The target is a DUF1508 domain-containing protein from Micrococcaceae.

Target sequence: MKFEVADRGQGPSWWLSENGELLAWPGRYFASMAFAEREAAAFKAAAANATFEIFRSSEGWRWRAVQPVDYCMAYSPGAFTRPAQARKAGREIRHKVQHAVGP

Starting minibinder: SLEKIIKRFFKDFGPTLIPDAKDALKRKKRALAALEKEGDPKDKALIELIKEAIKEIESDIKQWKKQVELAKQ

Computed backbone of the complex, before any changes:
């Protein structure tokens, strides 16, 4: 599991991946590479104590990581066919991201 | 591709992301107004945190409106 901080054409952001699969991102672009790196580090540090919510979208089920002040730090980039799949994916991130490489 | 994933993300999230962010913004603005009215010096650090969060949410809403429109093209 690895963080990447990059500007891929629409602005700086961070991306969490494993085995070529994109696992998480913040759902937004940041003002600078340094800001994106800071936010990736903040998510890594906070994720174990965040609430991972499952919600319905038009393409399926997604997870999002929510801070105690009701603001999301991260989202699943894609949708899942079943809510249990989204829940399992979010739990894996919550338990493992503190040991990810980077940012 | 990443570009396709992100386009689908904003297309799918437009009806959800923006309303959720607007609700969070309303809650934080109400909390800020209450704290500033009270004027307790102990709340100074909390007030600054809420002000920063408001700026972040406003920036996100502006960005997300733009991204949702791009995803429709």
């Amino acid at each position: 599991m690895k963080f990447e901080v990059a500007d891929r054409g629409q602005g700086p952001s961070w991306w969490l991946s494993e085995n070529g699969e994109l696992l998480a991102w913040p759902g937004r672009y940041f003002a600078s590479m340094a800001f994106a790196e800071r936010e990736a580090a903040a998510f890594k540090a906070a994720a174990a104590n965040a609430t991972f919510e499952i919600f319905r979208s038009s393409e399926g089920w997604r997870w999002r990581a929510v801070q105690p002040v009701d603001y999301c730090m991260a989202y699943s980039p894609g949708a899942f066919t079943r809510p249990a799949q989204a829940r399992k994916a979010g739990r894996e991130i919550r338990h493992k991201v503190q040991h990810a490489v980077g940012p | 591709s990443l570009e396709k994933i992100i386009k689908r993300f904003f297309k799918d999230f437009g009806p959800t992301l923006i309303p959720d962010a607007k609700d969070a913004l309303k809650r934080k603005k109400r909390a800020l107004a209450a704290l500033e009215k009270e004027g307790d010096p102990k709340d100074k650090a909390l007030i600054e945190l809420i002000k920063e969060a408001i700026k972040e949410i406003e920036s996100d809403i502006k960005q997300w409106k733009k991204q949702v429109e791009l995803a429709k093209q």

Every structure and every effect on binding described here comes from computational prediction, not from measurement.

## Mutant 1

After R8F, D12K and R27A, predicted binding is far worse than that of the starting design. The mutant cannot be placed reliably on the target. Originally, binder Asp12 hydrogen-bonds to the target's Ser57–Glu59 loop and pairs with its Arg62, which would probably repel a lysine. Binder Arg27 also gives up a salt bridge to target Asp70, so the blame may be shared.

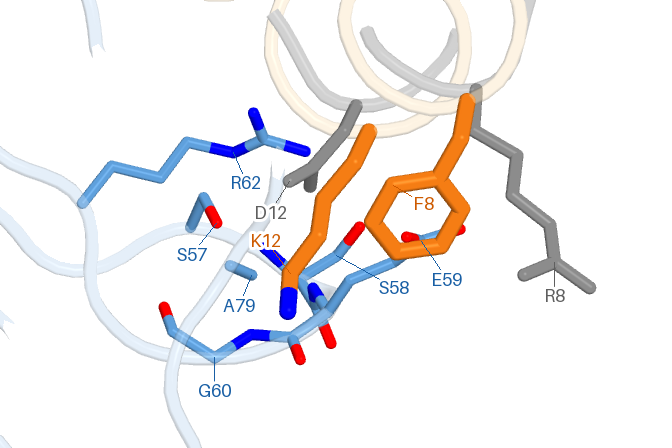
D12K and R8F overlaid on the earlier pose near target Ser57, Glu59 and Arg62, with old side chains gray, new ones orange and target residues blue. These views use one predicted model apiece and draw its polar contacts as dashes; the discussion ignores those that don't recur across predictions.

## Mutant 2

The sequence containing L2R, K44A and Q63N is predicted to bind about as tightly as the start, which is retained. Binder Arg2 adds a salt bridge to target Glu4 but lies near the like charge of target Arg8. The shorter binder Asn63 loses glutamine's contacts with target Arg28 and Tyr29, so gains and losses may cancel.

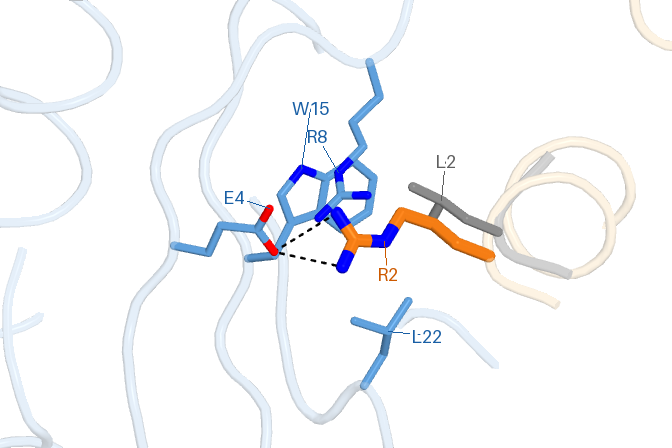
L2R beside target Glu4, Arg8, Trp15 and Leu22.

## Mutant 3

With D20A and W64F, the binder likely ranks alongside the start, and neither change is kept. Binder Ala20 cannot form aspartate's salt bridge to target Arg64, and Phe64 trades a hydrogen bond to the target's Gly27 backbone for packing against its Arg28. Neither polar contact appears essential.

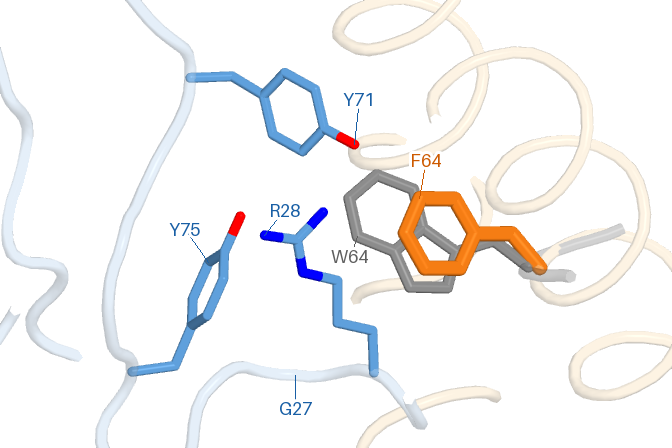
W64F near target Gly27, Arg28, Tyr71 and Tyr75.

## Mutant 4

When F9L and L17V are applied, binding is expected to weaken sharply, and no dependable bound arrangement emerges. In the starting design, binder Phe9 lies against target Trp25, Gly27, Tyr75 and Pro77, while binder Leu17 meets the same tyrosine. Smaller side chains plausibly leave this largely aromatic surface poorly covered.

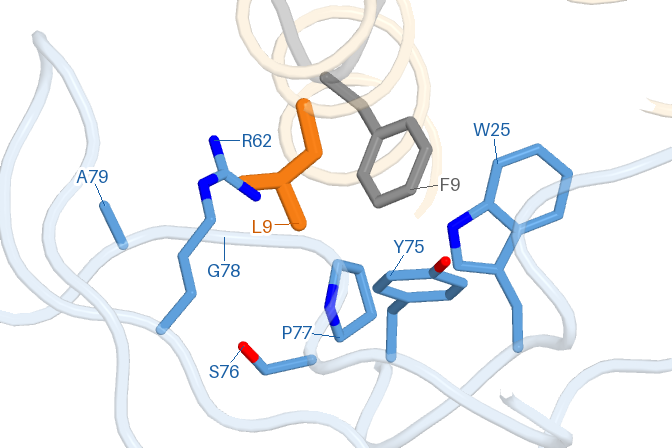
F9L superimposed on the earlier pose, with target Trp25, Tyr75 and Pro77.

## Mutant 5

Computed binding after F10W, A24S and E52Q is on par with that of the start, which remains the best design so far. Binder Trp10 stays against target Trp25 and meets Gly27 instead of Tyr29, suggesting room for a larger ring. Binder positions 24 and 52 have little or no contact before or after.

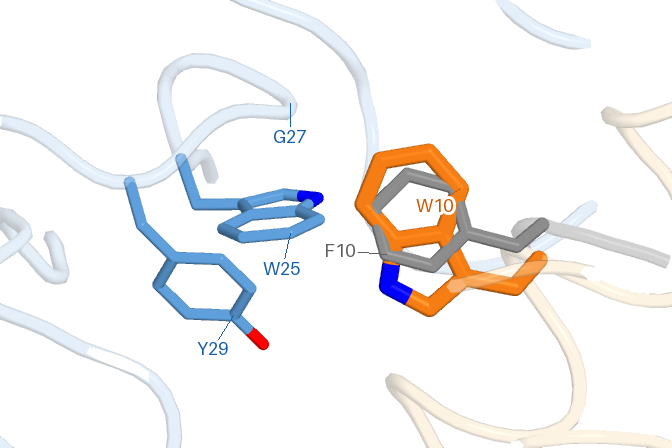
F10W with target Trp25, Gly27 and Tyr29.

## Mutant 6

The sequence containing F9L and W64T is predicted to bind far more loosely, and its placement on the target is uncertain. Binder Trp64 has already given up its hydrogen bond harmlessly in mutant 3. Suspicion therefore falls again on losing the binder's Phe9 ring, although F9L is not tested alone.

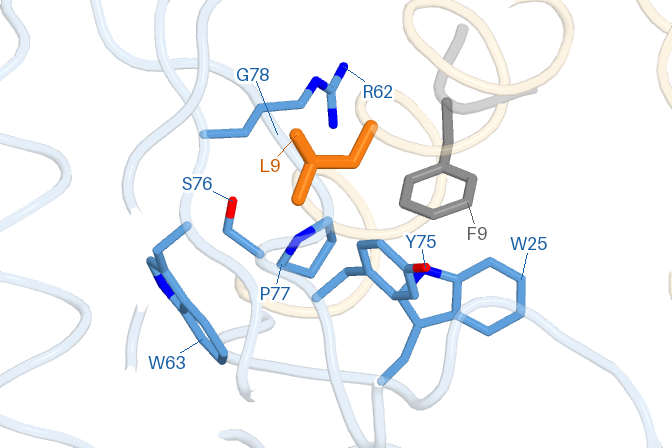
F9L laid onto the earlier pose among target Trp25, Arg62, Tyr75 and Pro77.

## Mutant 7

With L2R and S59H, the binder ranks above the start in predicted binding, and both changes carry forward. Binder Arg2 preserves leucine's packing against target Arg8 and Trp15, reaches Leu22 and pairs with Glu4. Binder His59 only grazes target Tyr29, while nearby binder Glu56 gains contact with target Phe35. Since mutant 2 contains L2R without benefit, the arginine cannot simply take the credit.

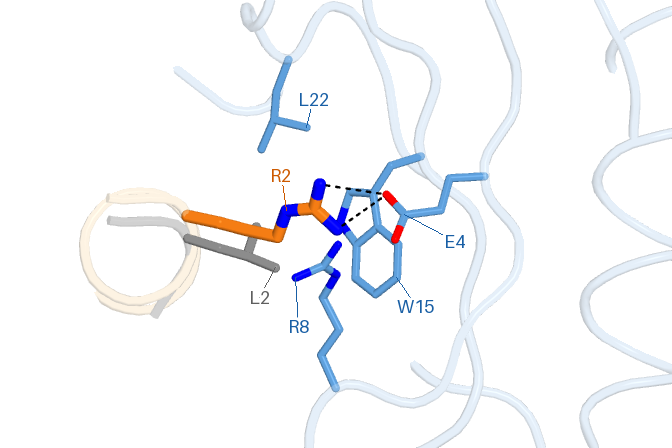
L2R among target Glu4, Arg8, Trp15 and Leu22.

## Mutant 8

When F13I, P19K and L46E are applied, binding is expected to strengthen, making this the best design so far. Binder Ile13 keeps the ring's contacts with target Phe55 and Tyr75, and both it and binder Asp12 now rest against target Arg62. A branched aliphatic group may fit better here, though binder Lys19 and Glu46, off the interface, could help indirectly.

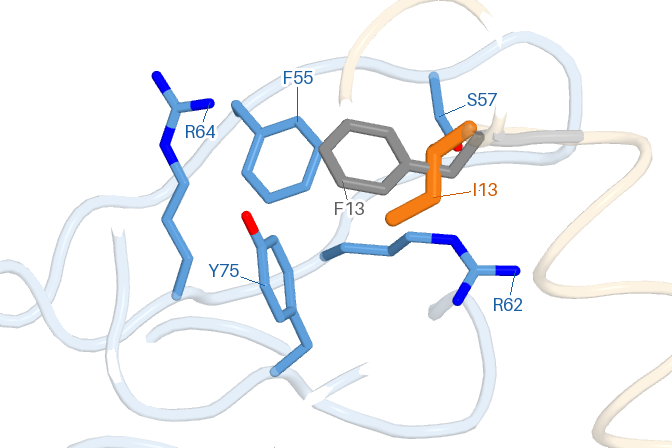
F13I beside target Phe55, Arg62 and Tyr75.

## Mutant 9

Modelled binding after K44A and Q63S roughly matches that of mutant 8, which stays in place. Binder Ser63 loses glutamine's packing and backbone hydrogen bond with target Tyr29, and binder position 44 remains clear of the target. That hydrogen bond seems to contribute little.

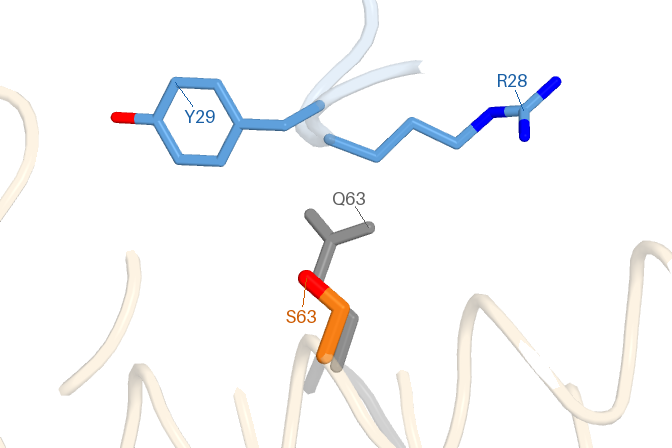
Q63S near target Arg28 and Tyr29.

## Mutant 10

The sequence containing I57F, E58K, Q63N and W64L is predicted to bind more loosely than the best design so far. Binder Phe57 and Leu64 both lose their predecessors' packing against target Tyr71, Asn63 releases target Tyr29, and Lys58 makes no lasting contact. Several modest losses along the binder's second helix may add up.

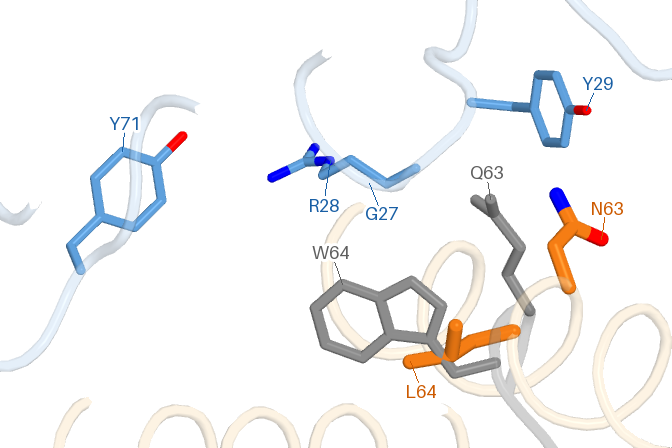
W64L and Q63N with target Gly27, Arg28, Tyr29 and Tyr71.

## Mutant 11

With D12L, I13Q and Q63W, the binder likely ranks far below mutant 8, and no trustworthy complex is obtained. Leucine cannot reproduce binder Asp12's hydrogen bonds or its salt bridge to target Arg62. Binder Gln13 would bring a polar amide to target Phe55 and Tyr75. Either mismatch could be responsible, and the tryptophan's part is unknown.

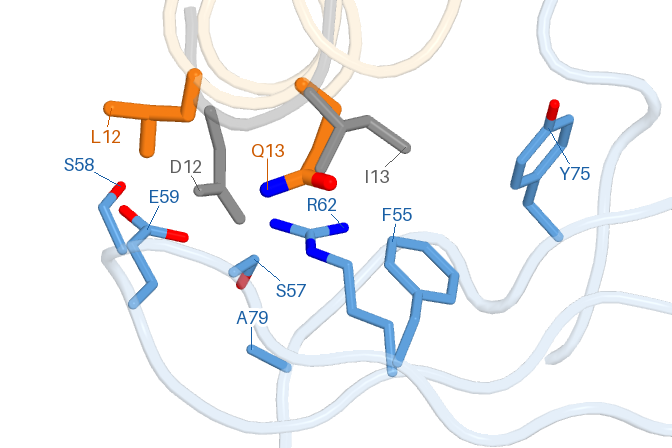
D12L and I13Q overlaid on the earlier pose near target Phe55, Ser57, Arg62 and Tyr75.

## Mutant 12

When A24L, E38A, E58K and D60V are applied, the modelled hold on the target strengthens, and all four are kept. Binder Val60 still lies against target Arg28 but forfeits aspartate's salt bridge to it and hydrogen bond to target Tyr71. Binder Glu56 takes over the salt bridge, which may compensate. The other three changed residues have marginal contact at most, so the net gain is not clearly explained.

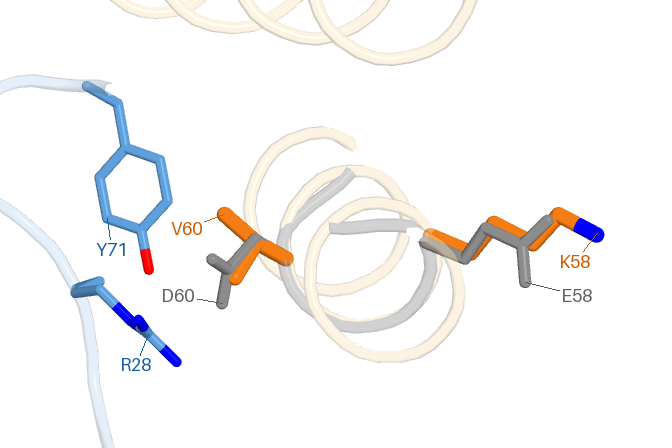
D60V and E58K with target Arg28 and Tyr71.

## Mutant 13

Predicted binding after V60N and W64S is level with that of mutant 12, so neither is adopted. Binder Asn60 meets target Arg28 as valine does, whereas Ser64 loses the hydrogen bond to target Gly27. New bonds from binder Glu56 and His59 to the target backbone at Ala31 and Phe30 may offset the loss.

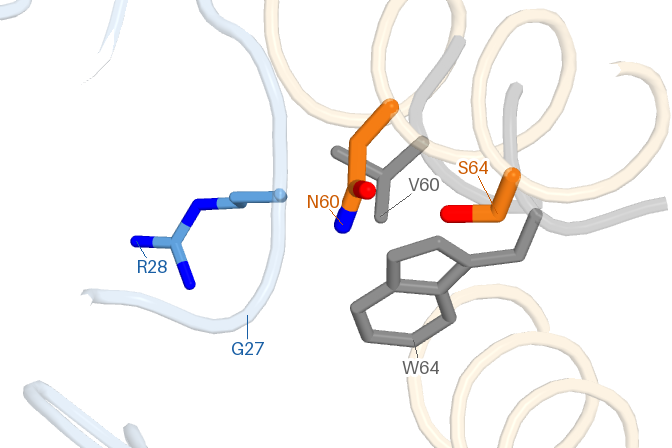
V60N and W64S beside target Gly27 and Arg28.

## Mutant 14

The sequence containing I13D and L17R is computed to bind far more loosely than the best design so far. Binder Asp13 abandons target Phe55, Arg62 and Tyr75 for Ser57. Binder Arg17 loses leucine's contact with target Tyr75 and approaches the target's positive Arg64. Charged groups seem poorly suited to this hydrophobic patch.

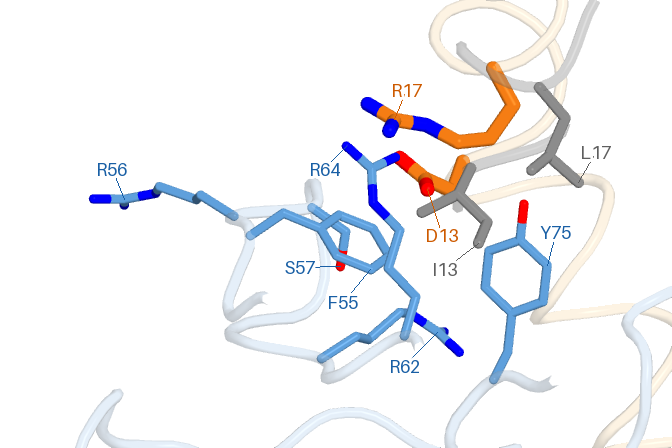
I13D and L17R among target Phe55, Ser57, Arg62, Arg64 and Tyr75.

## Mutant 15

With A21G and W64D, the binder is predicted to outrank mutant 12 and becomes the best design so far. Binder Gly21 merely brushes target Tyr71, and Asp64 loses tryptophan's hydrogen bond to target Gly27. Elsewhere, binder Arg27 and Lys28 engage target Val69, and binder Phe10 regains target Tyr29, although two salt bridges disappear. A small shift in seating may explain more than either new residue's own contacts.

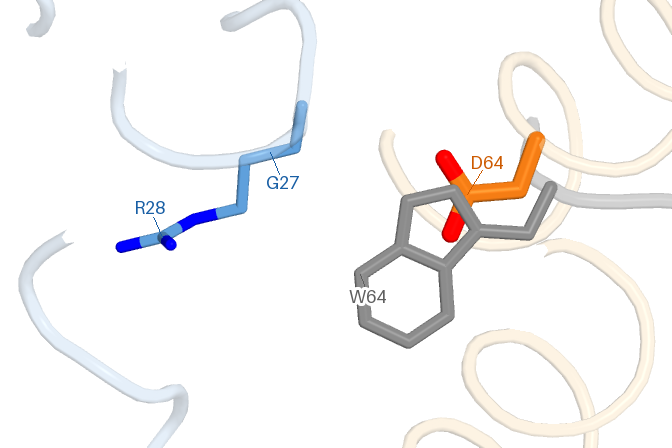
W64D next to target Gly27 and Arg28.

## Mutant 16

When I5N, L17M, E56M and H59F are applied, binding is expected to weaken greatly relative to mutant 15. Binder Asn5 loses isoleucine's contact with target Pro77, while Met17 still reaches target Tyr75. Binder Met56 and Phe59 cannot make their predecessors' hydrogen bonds to the target backbone at Ala31 and Phe30. Losses on both helices probably contribute.

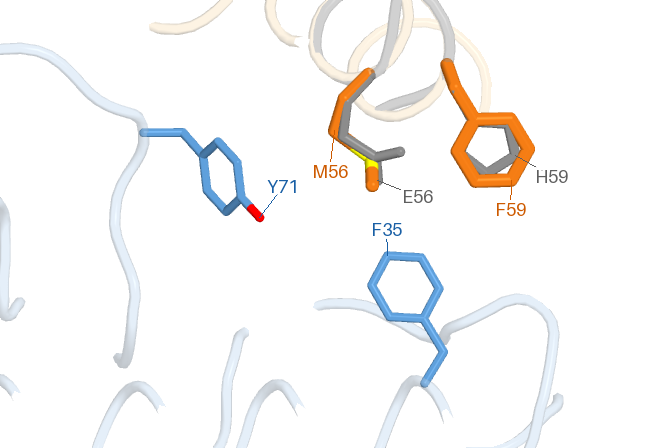
E56M and H59F with target Phe35 and Tyr71, the old binder laid onto the new pose.

## Mutant 17

After D12Y and K66N, computed binding is far worse than that of the best design so far. Binder Tyr12 touches target Glu59 but retains neither the loop hydrogen bonds nor the salt bridge to target Arg62. Binder Lys66 has only a glancing contact with target Gln10 to lose, so the missing carboxylate is the likelier cause.

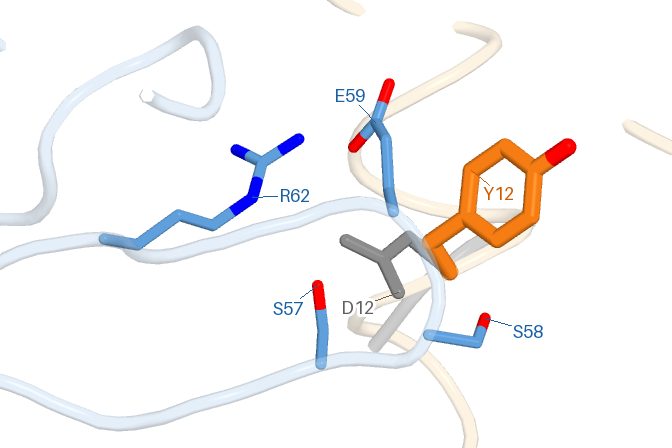
D12Y beside target Ser57, Ser58, Glu59 and Arg62.

## Mutant 18

The sequence containing F10L and D12H is predicted to bind much more loosely than mutant 15. Binder His12 still hydrogen-bonds to target Ser58, but the backbone bonds and salt bridge vanish. Binder Leu10 keeps target Trp25 and loses Tyr29, while binder Ile13 leaves target Phe55 and Tyr75. Polarity alone appears insufficient to replace aspartate, though F10L may share the cost.

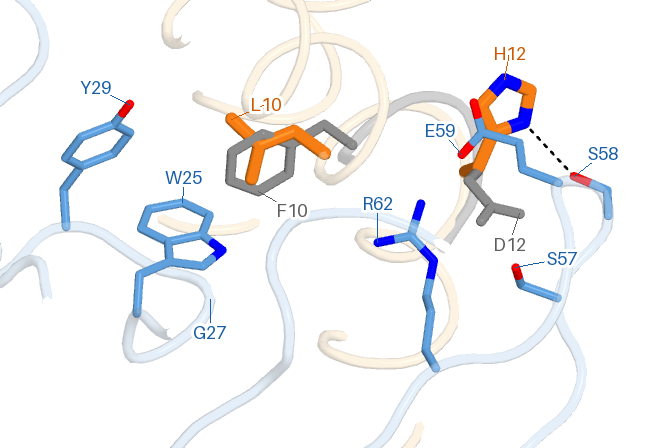
D12H and F10L with target Trp25, Tyr29, Ser58 and Arg62.

## Mutant 19

With T16Q, I57N and Q63N, the binder likely ranks below the best design so far. Binder Gln16 stays off the target, Asn57 loses contact with target Tyr71, and Asn63 drops a hydrogen bond to the target's Gln10 backbone. Mutant 10 also replaces binder Ile57 and suffers, yet mutants 5 and 12 lose its contact harmlessly, so that contact alone is an incomplete explanation.

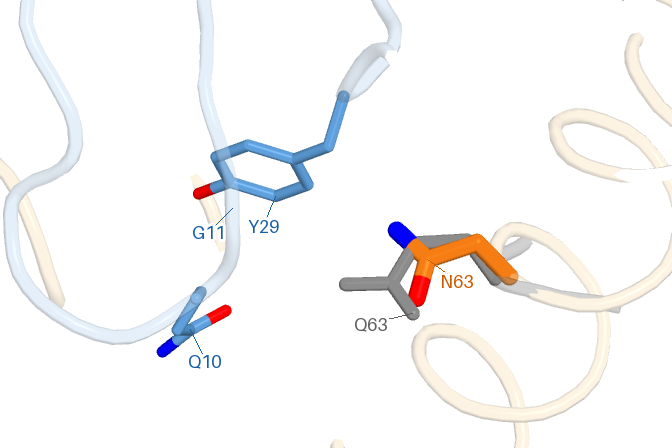
Q63N near target Gln10, Gly11 and Tyr29.

## What the predictions favor

The best design overall is mutant 15, predicted to bind far better than the start, with a confidently modelled interface. It carries L2R, F13I, P19K, A21G, A24L, E38A, L46E, E58K, S59H, D60V and W64D.

Final sequence: SREKIIKRFFKDIGPTLIKDGKDLLKRKKRALAALEKAGDPKDKAEIELIKEAIKEIKHVIKQDKKQVELAKQ

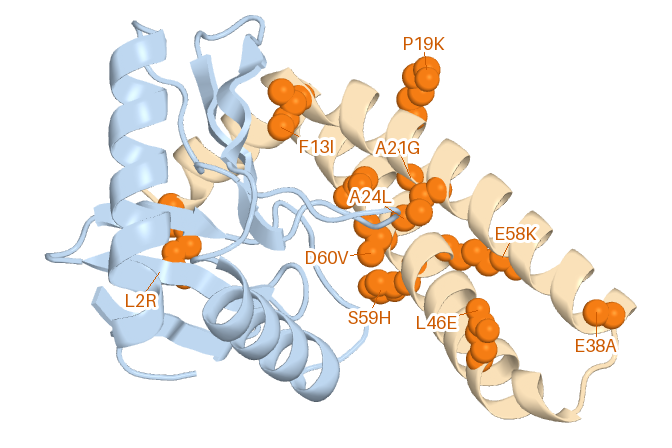
The final complex, with the target pale blue, the binder pale orange and side chains that differ from the start as orange spheres.

The predictions favor a binder anchored by its first helix. Binder Asp12 supplies a short, negative side chain for the target's Ser57–Glu59 loop and Arg62, and every mutant replacing it fares far worse, though always alongside other changes. Around it, the preferred binder residues are phenylalanine at 9, an aromatic ring at 10 and hydrophobic side chains at 5, 13 and 17, together covering target Trp25, Tyr29, Phe55, Tyr75 and Pro77.

On the second helix, the models favor keeping binder Ile57, with Glu56 and His59 as hydrogen-bonding partners for the target backbone. Binder positions 60, 63 and 64 accept varied side chains, and the salt bridges from positions 20 and 27 appear dispensable. The predictions argue against shrinking binder Phe9, placing polar or charged groups at 13 and 17, and giving up the carboxylate at 12.